The site on this ubiquitin-like domain-containing protein from Glomeromycetes poses a mixed chemical problem. A strand offers backbone hydrogen bonds, and the groove between it and a neighbouring helix is hydrophobic, but lysines and a glutamate line the rim. A binder has to cover greasy surface while accommodating charges that are costly to strip of water.

Target sequence: MMKFTVFLCIDEKMKVSLEINSDDTISQVKQKVEKLIQVKTENQELFLGNKQLKDNLKVTDYKIGSDENIRLVRKAEGGIQVFVKDTVPTSTKSSTAIIINPSSTVHDLKKKYNERTAFPIEHQRLIFKGKQLEDDRKLSEYKIKHESCIHLVARLPGGF

Starting binder, an 82-residue miniprotein: SPVPELVRVIDENGEVVDVTVYAELTPYRLDYSFTDKGEEIRATMKRDKKTGEITTTHTRNLDDSPVGPQILRKYMRFFANQ

A model of the two together, with the target as the first chain:
Amino acid sequence: MMKFTVFLCIDEKMKVSLEINSDDTISQVKQKVEKLIQVKTENQELFLGNKQLKDNLKVTDYKIGSDENIRLVRKAEGGIQVFVKDTVPTSTKSSTAIIINPSSTVHDLKKKYNERTAFPIEHQRLIFKGKQLEDDRKLSEYKIKHESCIHLVARLPGGF
Amino acid sequence: SPVPELVRVIDENGEVVDVTVYAELTPYRLDYSFTDKGEEIRATMKRDKKTGEITTTHTRNLDDSPVGPQILRKYMRFFANQ
Repeated sequence: MMKFTVFLCIDEKMKVSLEINSDDTISQVKQKVEKLIQVKTENQELFLGNKQLKDNLKVTDYKIGSDENIRLVRKAEGGIQVFVKDTVPTSTKSSTAIIINPSSTVHDLKKKYNERTAFPIEHQRLIFKGKQLEDDRKLSEYKIKHESCIHLVARLPGGF
Repeated sequence: SPVPELVRVIDENGEVVDVTVYAELTPYRLDYSFTDKGEEIRATMKRDKKTGEITTTHTRNLDDSPVGPQILRKYMRFFANQ
């Protein structure tokens, strides 16, 4: 068993060192990547040059050496684009486009909106077709589809 | 001189804790360090002057540091926006 460092190429402009073991399967390398950058293993494709790394094979099977670049390609996390419309009175009432999987939860949508806007998750009230969206339900349960518009509602005086 | 900052993270028990991170920024380099489980972790982010590519290295594996990846992601976002 031998530990060594490779570079995970997150995108064209950013890479980060990653320590791996020669005994690791590619699936185990993907688990390390998920912990490091929060991309689910099922949404990862890893490449050494043009060669896609297969989950059930080991690091040793690919002759991966120290300081080599392993390129991450992300699967589209969702098949749909939705819009979150900000209804805050003092804002421009902008829409934020978010790509998300319909099988993802409402909490996942709030998390993505927070990543784009810094608006705290705990303050997000999302409304679609007159219903307030519940965090642990899937978007597909609300029939949210491509180009659906979801409203972010401002807190009302004296109530929520 | 490195400037200390409290970084709010989630520990291995799911609790919110503050970690003191010492950071030093120049246009092409960000160094930061923190202590986790009694051991110092240091990271260097370098921006290539020609390509703008950011390369991050750290002095030890973050596999058993539940707070390390959270701190890394914070500074990656920060430095990428410089």

All structures and effects described here are computed, and none has been confirmed by experiment.

In the starting model, the binder strand around residues 53 to 58 pairs with target Lys13 to Ser17. Binder Asn61 and Asp63, in the first helix, meet target Glu19 and Lys32, while the second helix lays Pro69, Leu72, Arg73 and Met76 along the groove. Every mutation is in the binder, and each mutant is compared with the template, meaning the best design so far.

## Mutant 1: positions 53, 54 and 58

With p.Glu53Asp/p.Ile54Lys/p.His58Ala, predicted binding is far weaker. In the template, Glu53 forms a salt bridge with target Lys15, Ile54 rests against target Met14, and His58 hydrogen-bonds to target Ser17. The mutant cannot be placed reliably. A new lysine beside a lysine-rich strand is a plausible liability, but the three effects cannot be separated.

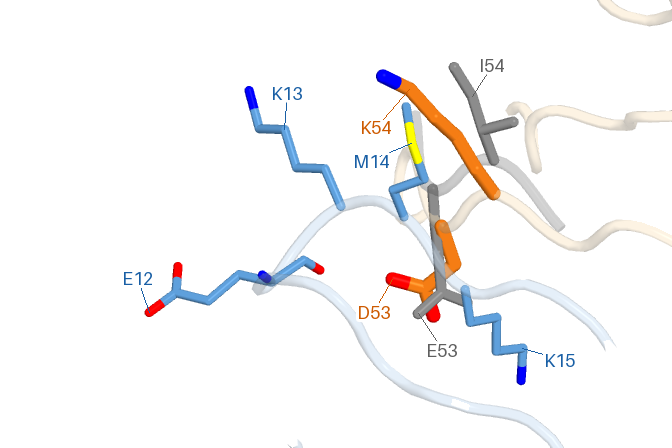
Mutations p.Glu53Asp/p.Ile54Lys laid onto the template's pose near target Lys13, Met14 and Lys15, with old side chains gray, new ones orange and target residues blue. Dashes in these pictures mark polar contacts in a single prediction; the discussion ignores those that don't recur across predictions.

## Mutant 2: position 76

On its own, p.Met76Phe is predicted to impair binding severely. The flexible methionine fits against target Ile10 and Met14, whereas phenylalanine leaves the complex without a dependable model. Both are hydrophobic, which suggests that the rigid ring has the wrong shape for this patch.

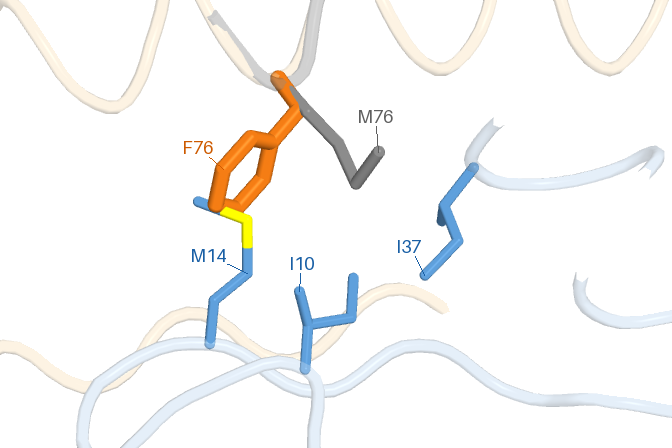
Mutation p.Met76Phe overlaid on the template's pose, with target Ile10, Met14 and Ile37.

## Mutant 3: positions 54 and 61

After p.Ile54Leu/p.Asn61His, computed binding is essentially unchanged, and the template stays. Leu54 keeps the backbone bonds to target Lys13 and Lys15 and the contact with Met14. His61 gives up asparagine's hydrogen bond to target Glu19. Elsewhere, binder Asp63 trades its salt bridge with target Lys32 for a backbone hydrogen bond to Lys35, and binder Leu72 leaves target Leu36. The losses appear either minor or offset.

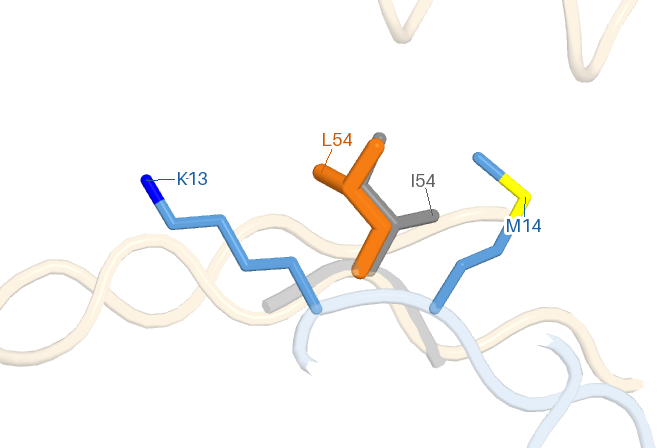
Mutation p.Ile54Leu beside target Lys13 and Met14.

## Mutant 4: positions 57, 58 and 73

The combination p.Thr57His/p.His58Ser/p.Arg73Glu sends computed binding sharply down, with no trustworthy pose. Template Thr57 touches target Phe7 and Ser17, His58 bonds to that serine, and Arg73 hydrogen-bonds to the backbone of target Lys35 and Leu36. Glutamate cannot donate such bonds, although the strand mutations may also contribute.

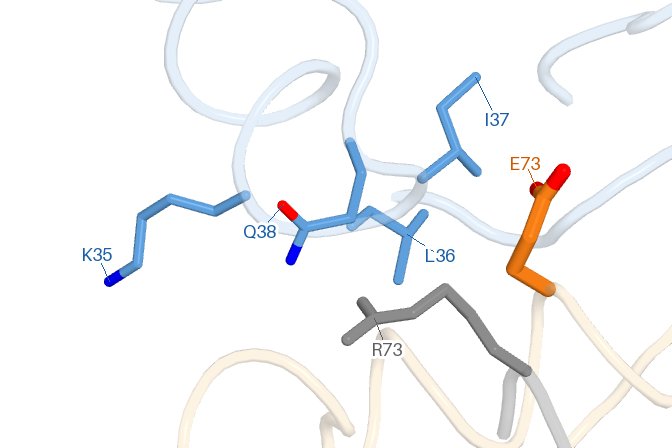
Mutation p.Arg73Glu with target Lys35, Leu36, Ile37 and Gln38.

## Mutant 5: positions 53, 56 and 73

For p.Glu53Asp/p.Thr56Tyr/p.Arg73Ile, predicted binding is much weaker, and the binder's placement is uncertain. Template Thr56 sits against target Val16 in the middle of the strand pairing, where tyrosine may not fit. Isoleucine also lacks arginine's side-chain donors, and aspartate has less reach toward target Lys15.

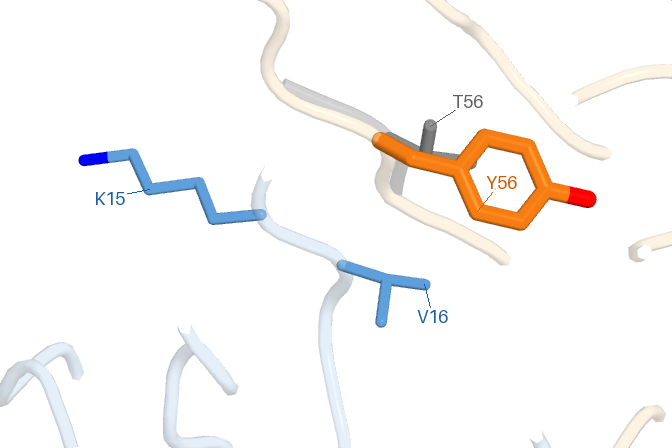
Mutation p.Thr56Tyr set onto the template's pose beside target Lys15 and Val16.

## Mutant 6: positions 52 and 56

The pair p.Gly52Glu/p.Thr56Tyr is predicted to impair binding greatly, and no clear complex emerges. Template Gly52 only grazes target Lys13, while Thr56 makes backbone bonds to target Lys15 and Ser17. A second loss with Tyr56 points to crowding, though replacing glycine could also strain the binder's backbone.

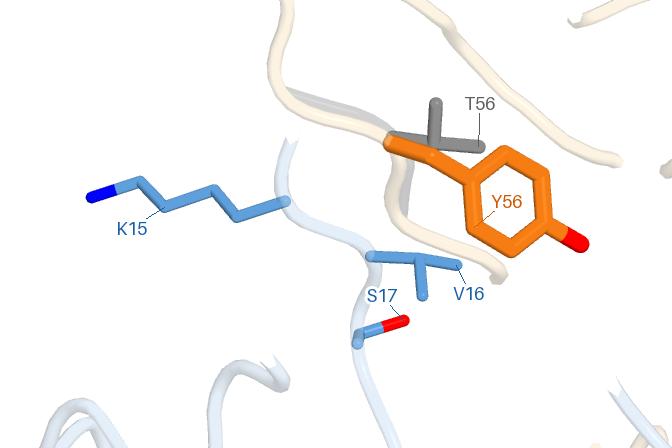
Mutation p.Thr56Tyr superimposed on the template's pose, with target Lys15, Val16 and Ser17.

## Mutant 7: positions 63 and 72

With p.Asp63Trp/p.Leu72Phe, computed binding goes down. In the template, Asp63 pairs with target Lys32, and Leu72 nestles against target Val16 and Leu36. Larger rings may overfill the groove, but the mutant's pose is too uncertain to show whether either does.

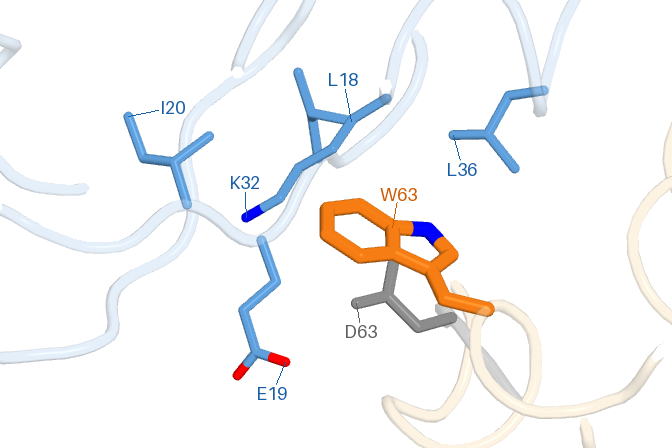
Mutation p.Asp63Trp among target Leu18, Glu19, Lys32 and Leu36.

## Mutant 8: positions 58 and 80

Introducing p.His58Thr/p.Ala80Phe makes predicted binding far weaker and leaves no reliable arrangement. Threonine may fail to reproduce histidine's bonding to target Ser17. Binder Ala80 just brushes target Met14, and phenylalanine there may need more room than exists.

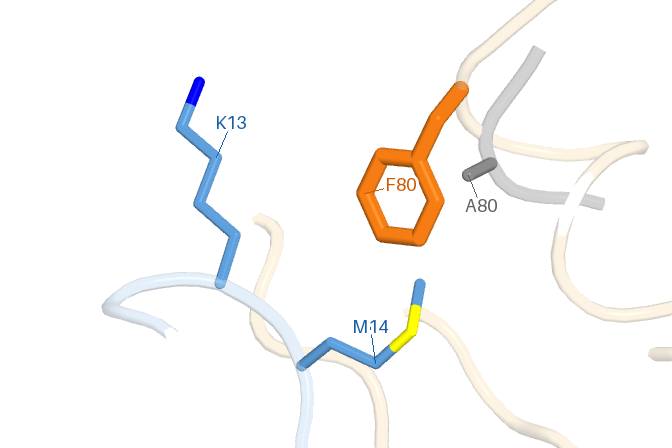
Mutation p.Ala80Phe laid onto the template's pose near target Lys13 and Met14.

## Mutant 9: positions 53 and 76

Under p.Glu53Asp/p.Met76Phe, computed binding falls steeply, again without a settled pose. Replacing the methionine against target Ile10 and Met14 is enough for a large loss in mutant 2, so this says little about the shorter acid facing target Lys15.

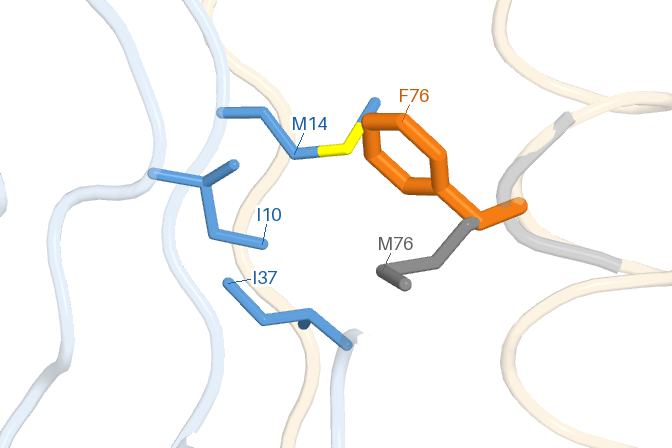
Mutation p.Met76Phe placed on the template's pose, next to target Ile10, Met14 and Ile37.

## Mutant 10: position 55

The single mutation p.Thr55Asp is predicted to impair binding heavily. Threonine lies against target Phe7 and Lys15, and the aspartate mutant has no dependable placement despite that nearby positive charge. A carboxylate is probably a poor partner for the aromatic ring, and aspartate also favors strands less than threonine does.

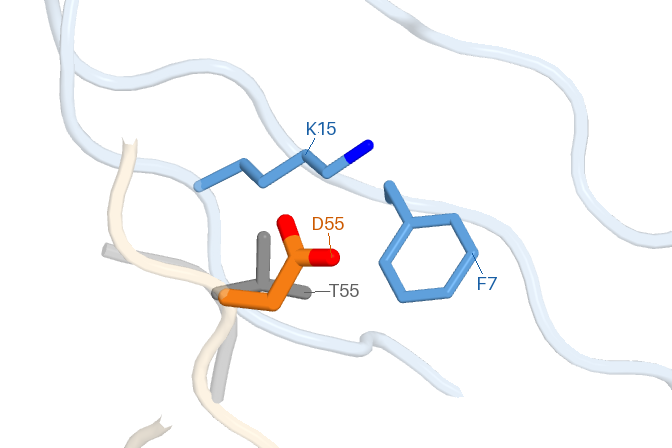
Mutation p.Thr55Asp with target Phe7 and Lys15.

## Mutant 11: position 63

With p.Asp63Tyr, predicted binding is far stronger, and this mutant becomes the template. Tyrosine gives up the salt bridge to target Lys32 but lies against both Lys32 and Lys35, with a backbone hydrogen bond to the latter. Binder Arg60 takes over from Asn61 at target Glu19, forming a salt bridge, and binder Arg73 adds packing against target Leu36. Covering the lysines' hydrocarbon stems, together with these shifts, seems worth more than the original charge pair.

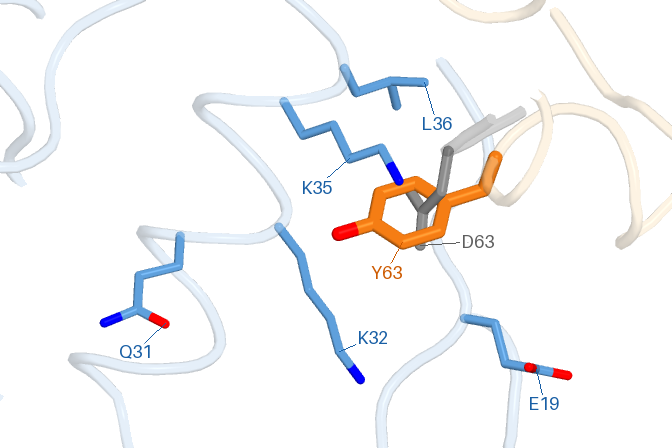
Mutation p.Asp63Tyr surrounded by target Glu19, Lys32, Lys35 and Leu36.

## Mutant 12: positions 53 and 69

Adding p.Glu53Gln/p.Pro69Tyr drives computed binding far down, and the pose becomes unreliable. Template Glu53 touches target Lys13 and Lys15, while the compact Pro69 sits against target Lys35 and Leu36. Tyrosine might wedge the helices apart, though its effect is not separated from the lost charge.

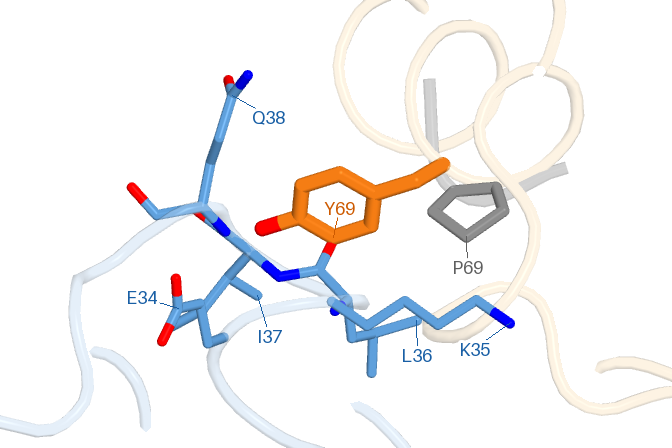
Mutation p.Pro69Tyr overlaid on the template's pose, with target Glu34 through Gln38.

## Mutant 13: positions 54 and 64

For p.Ile54Leu/p.Asp64Ile, predicted binding is much weaker. Leu54 preserves isoleucine's contacts, while Ile64 loses aspartate's faint touch on target Lys35. Binder Tyr63 picks up target Leu36 but loses Lys32 and its hydrogen bond to Lys35, and binder Pro69 also leaves that lysine. Since Leu54 is tolerated in mutant 3, a disturbance of the first helix by Ile64 is the likelier cause.

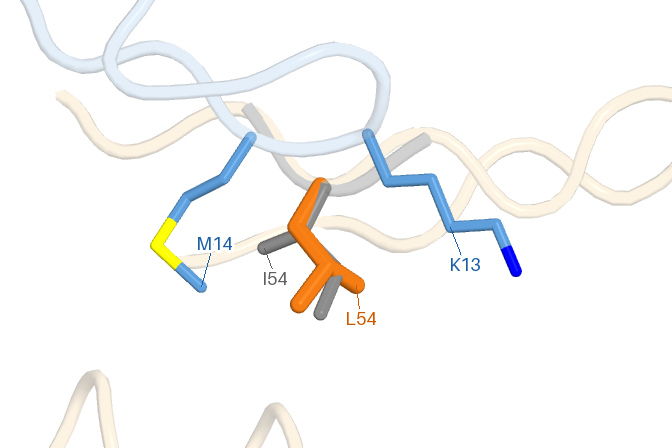
Mutation p.Ile54Leu next to target Lys13 and Met14.

## Mutant 14: positions 60 and 81

Together, p.Arg60Lys/p.Asn81Trp are predicted to impair binding severely. Lys60 still touches target Glu19 but lacks arginine's salt bridge. Trp81 skims target Thr117, where asparagine has no stable contact, and binder Glu53 regains a salt bridge with target Lys15. These modest shifts do not explain so large a loss.

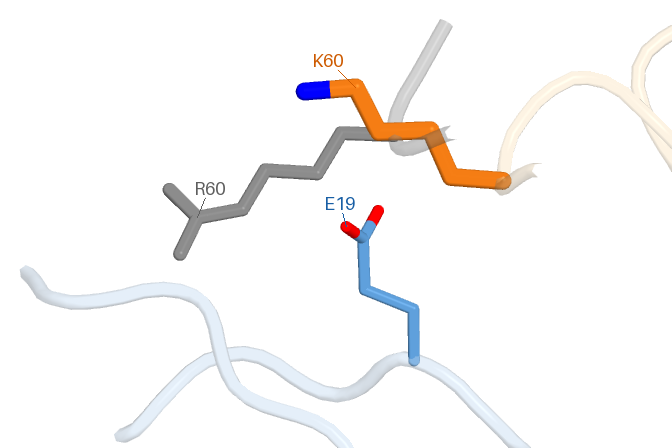
Mutation p.Arg60Lys facing target Glu19.

## Mutant 15: positions 56 and 63

After p.Thr56Ala/p.Tyr63Leu, computed binding goes up, and both mutations enter the template. Ala56 retains the backbone bonds to target Lys15 and Ser17 and the contact with Val16, so threonine's hydroxyl appears dispensable. Leu63 keeps tyrosine's contacts and adds target Leu36, a natural hydrophobic partner. Binder Arg73 stops packing against that leucine, and binder Glu53 leaves target Lys13. Either mutation could supply the gain.

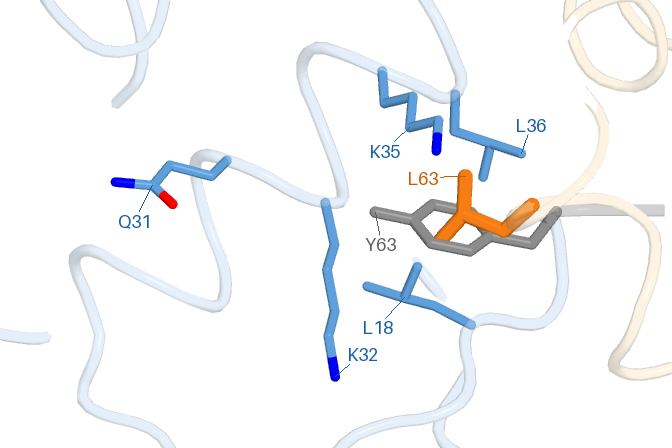
Mutation p.Tyr63Leu among target Leu18, Lys32, Lys35 and Leu36.

## Mutant 16: positions 53, 60 and 63

The set p.Glu53Ala/p.Arg60Pro/p.Leu63Gln is predicted to improve binding and is carried forward. Ala53 touches target Lys13 instead of Lys15, and Pro60 stays against target Glu19 without a salt bridge. Gln63 keeps the backbone bond to target Lys35 but exchanges leucine's helix packing for contact with target Glu19, including a hydrogen bond to its backbone.

That bond may help, though no mutation is isolated. The gain comes even as binder Asp64 approaches the like-charged target Glu19 and binder Met76 loses a contact with target Val16.

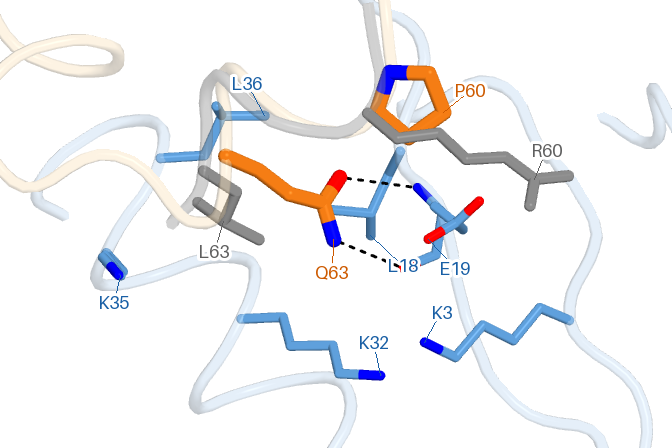
Mutations p.Arg60Pro/p.Leu63Gln with target Leu18, Glu19, Lys32, Lys35 and Leu36.

## Mutant 17: positions 56, 58 and 69

With p.Ala56Val/p.His58Ser/p.Pro69Arg, predicted binding is weaker. Val56 keeps alanine's contacts, and Arg69 keeps proline's while adding a hydrogen bond to the backbone of target Lys35. Ser58, however, loses histidine's hydrogen bonds and hardly reaches target Ser17. Binder Thr57 lets go of target Phe7 and Ser17, and binder Ala53 of target Lys13, suggesting a loosened strand.

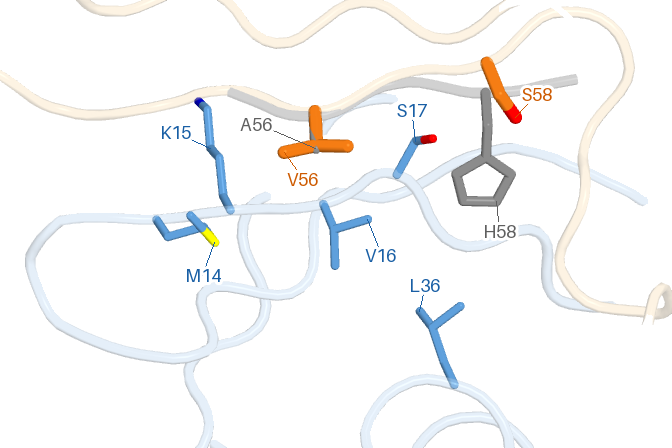
Mutations p.Ala56Val/p.His58Ser beside target Lys15, Val16, Ser17 and Leu36.

## The design and its target

The best design overall is mutant 16, whose predicted binding is far stronger than that of the start. Relative to the start, it carries p.Glu53Ala/p.Thr56Ala/p.Arg60Pro/p.Asp63Gln.

Final sequence: SPVPELVRVIDENGEVVDVTVYAELTPYRLDYSFTDKGEEIRATMKRDKKTGAITATHTPNLQDSPVGPQILRKYMRFFANQ

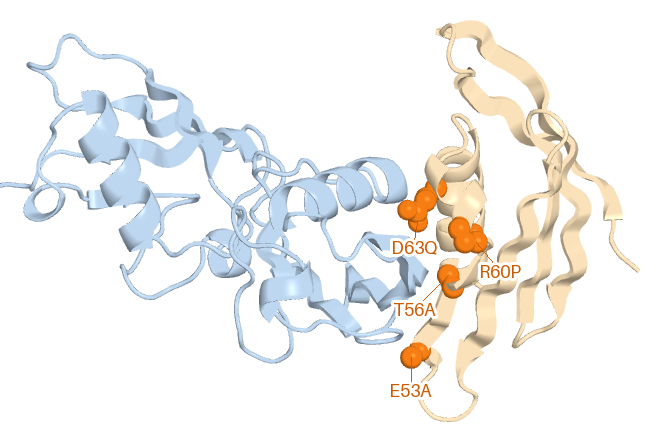
The final complex, with the target pale blue, the binder pale orange and side chains that differ from the start as orange spheres.

The predictions favor a binder that pairs a strand with target Lys13 to Ser17 through the backbones of positions 54 and 56. Along that strand, they favor an aliphatic residue at 54 for target Met14, threonines at 55 and 57 against target Phe7, a small residue at 56 over target Val16, and histidine at 58 for target Ser17. Every mutant lacking that histidine fares worse, although each has other mutations too.

In the binder's second helix, the favored set is compact Pro69, aliphatic Leu72 and flexible Met76 over the groove, with Arg73 donating hydrogen bonds to the target helix's backbone. Binder position 63 gives the clearest predicted gain and does better with an uncharged side chain: tyrosine or leucine against the target's lysines, or glutamine reaching the backbone of target Glu19. The best design does without salt bridges at binder positions 53, 60 and 63.

The clearest things to avoid in the binder are aspartate at 55 and phenylalanine at 76, each predicted to impair binding by itself. Combined mutants also argue, less firmly, against aromatic bulk at 56, 69, 72 and 80, lysine at 54, isoleucine at 64 and the loss of Arg73.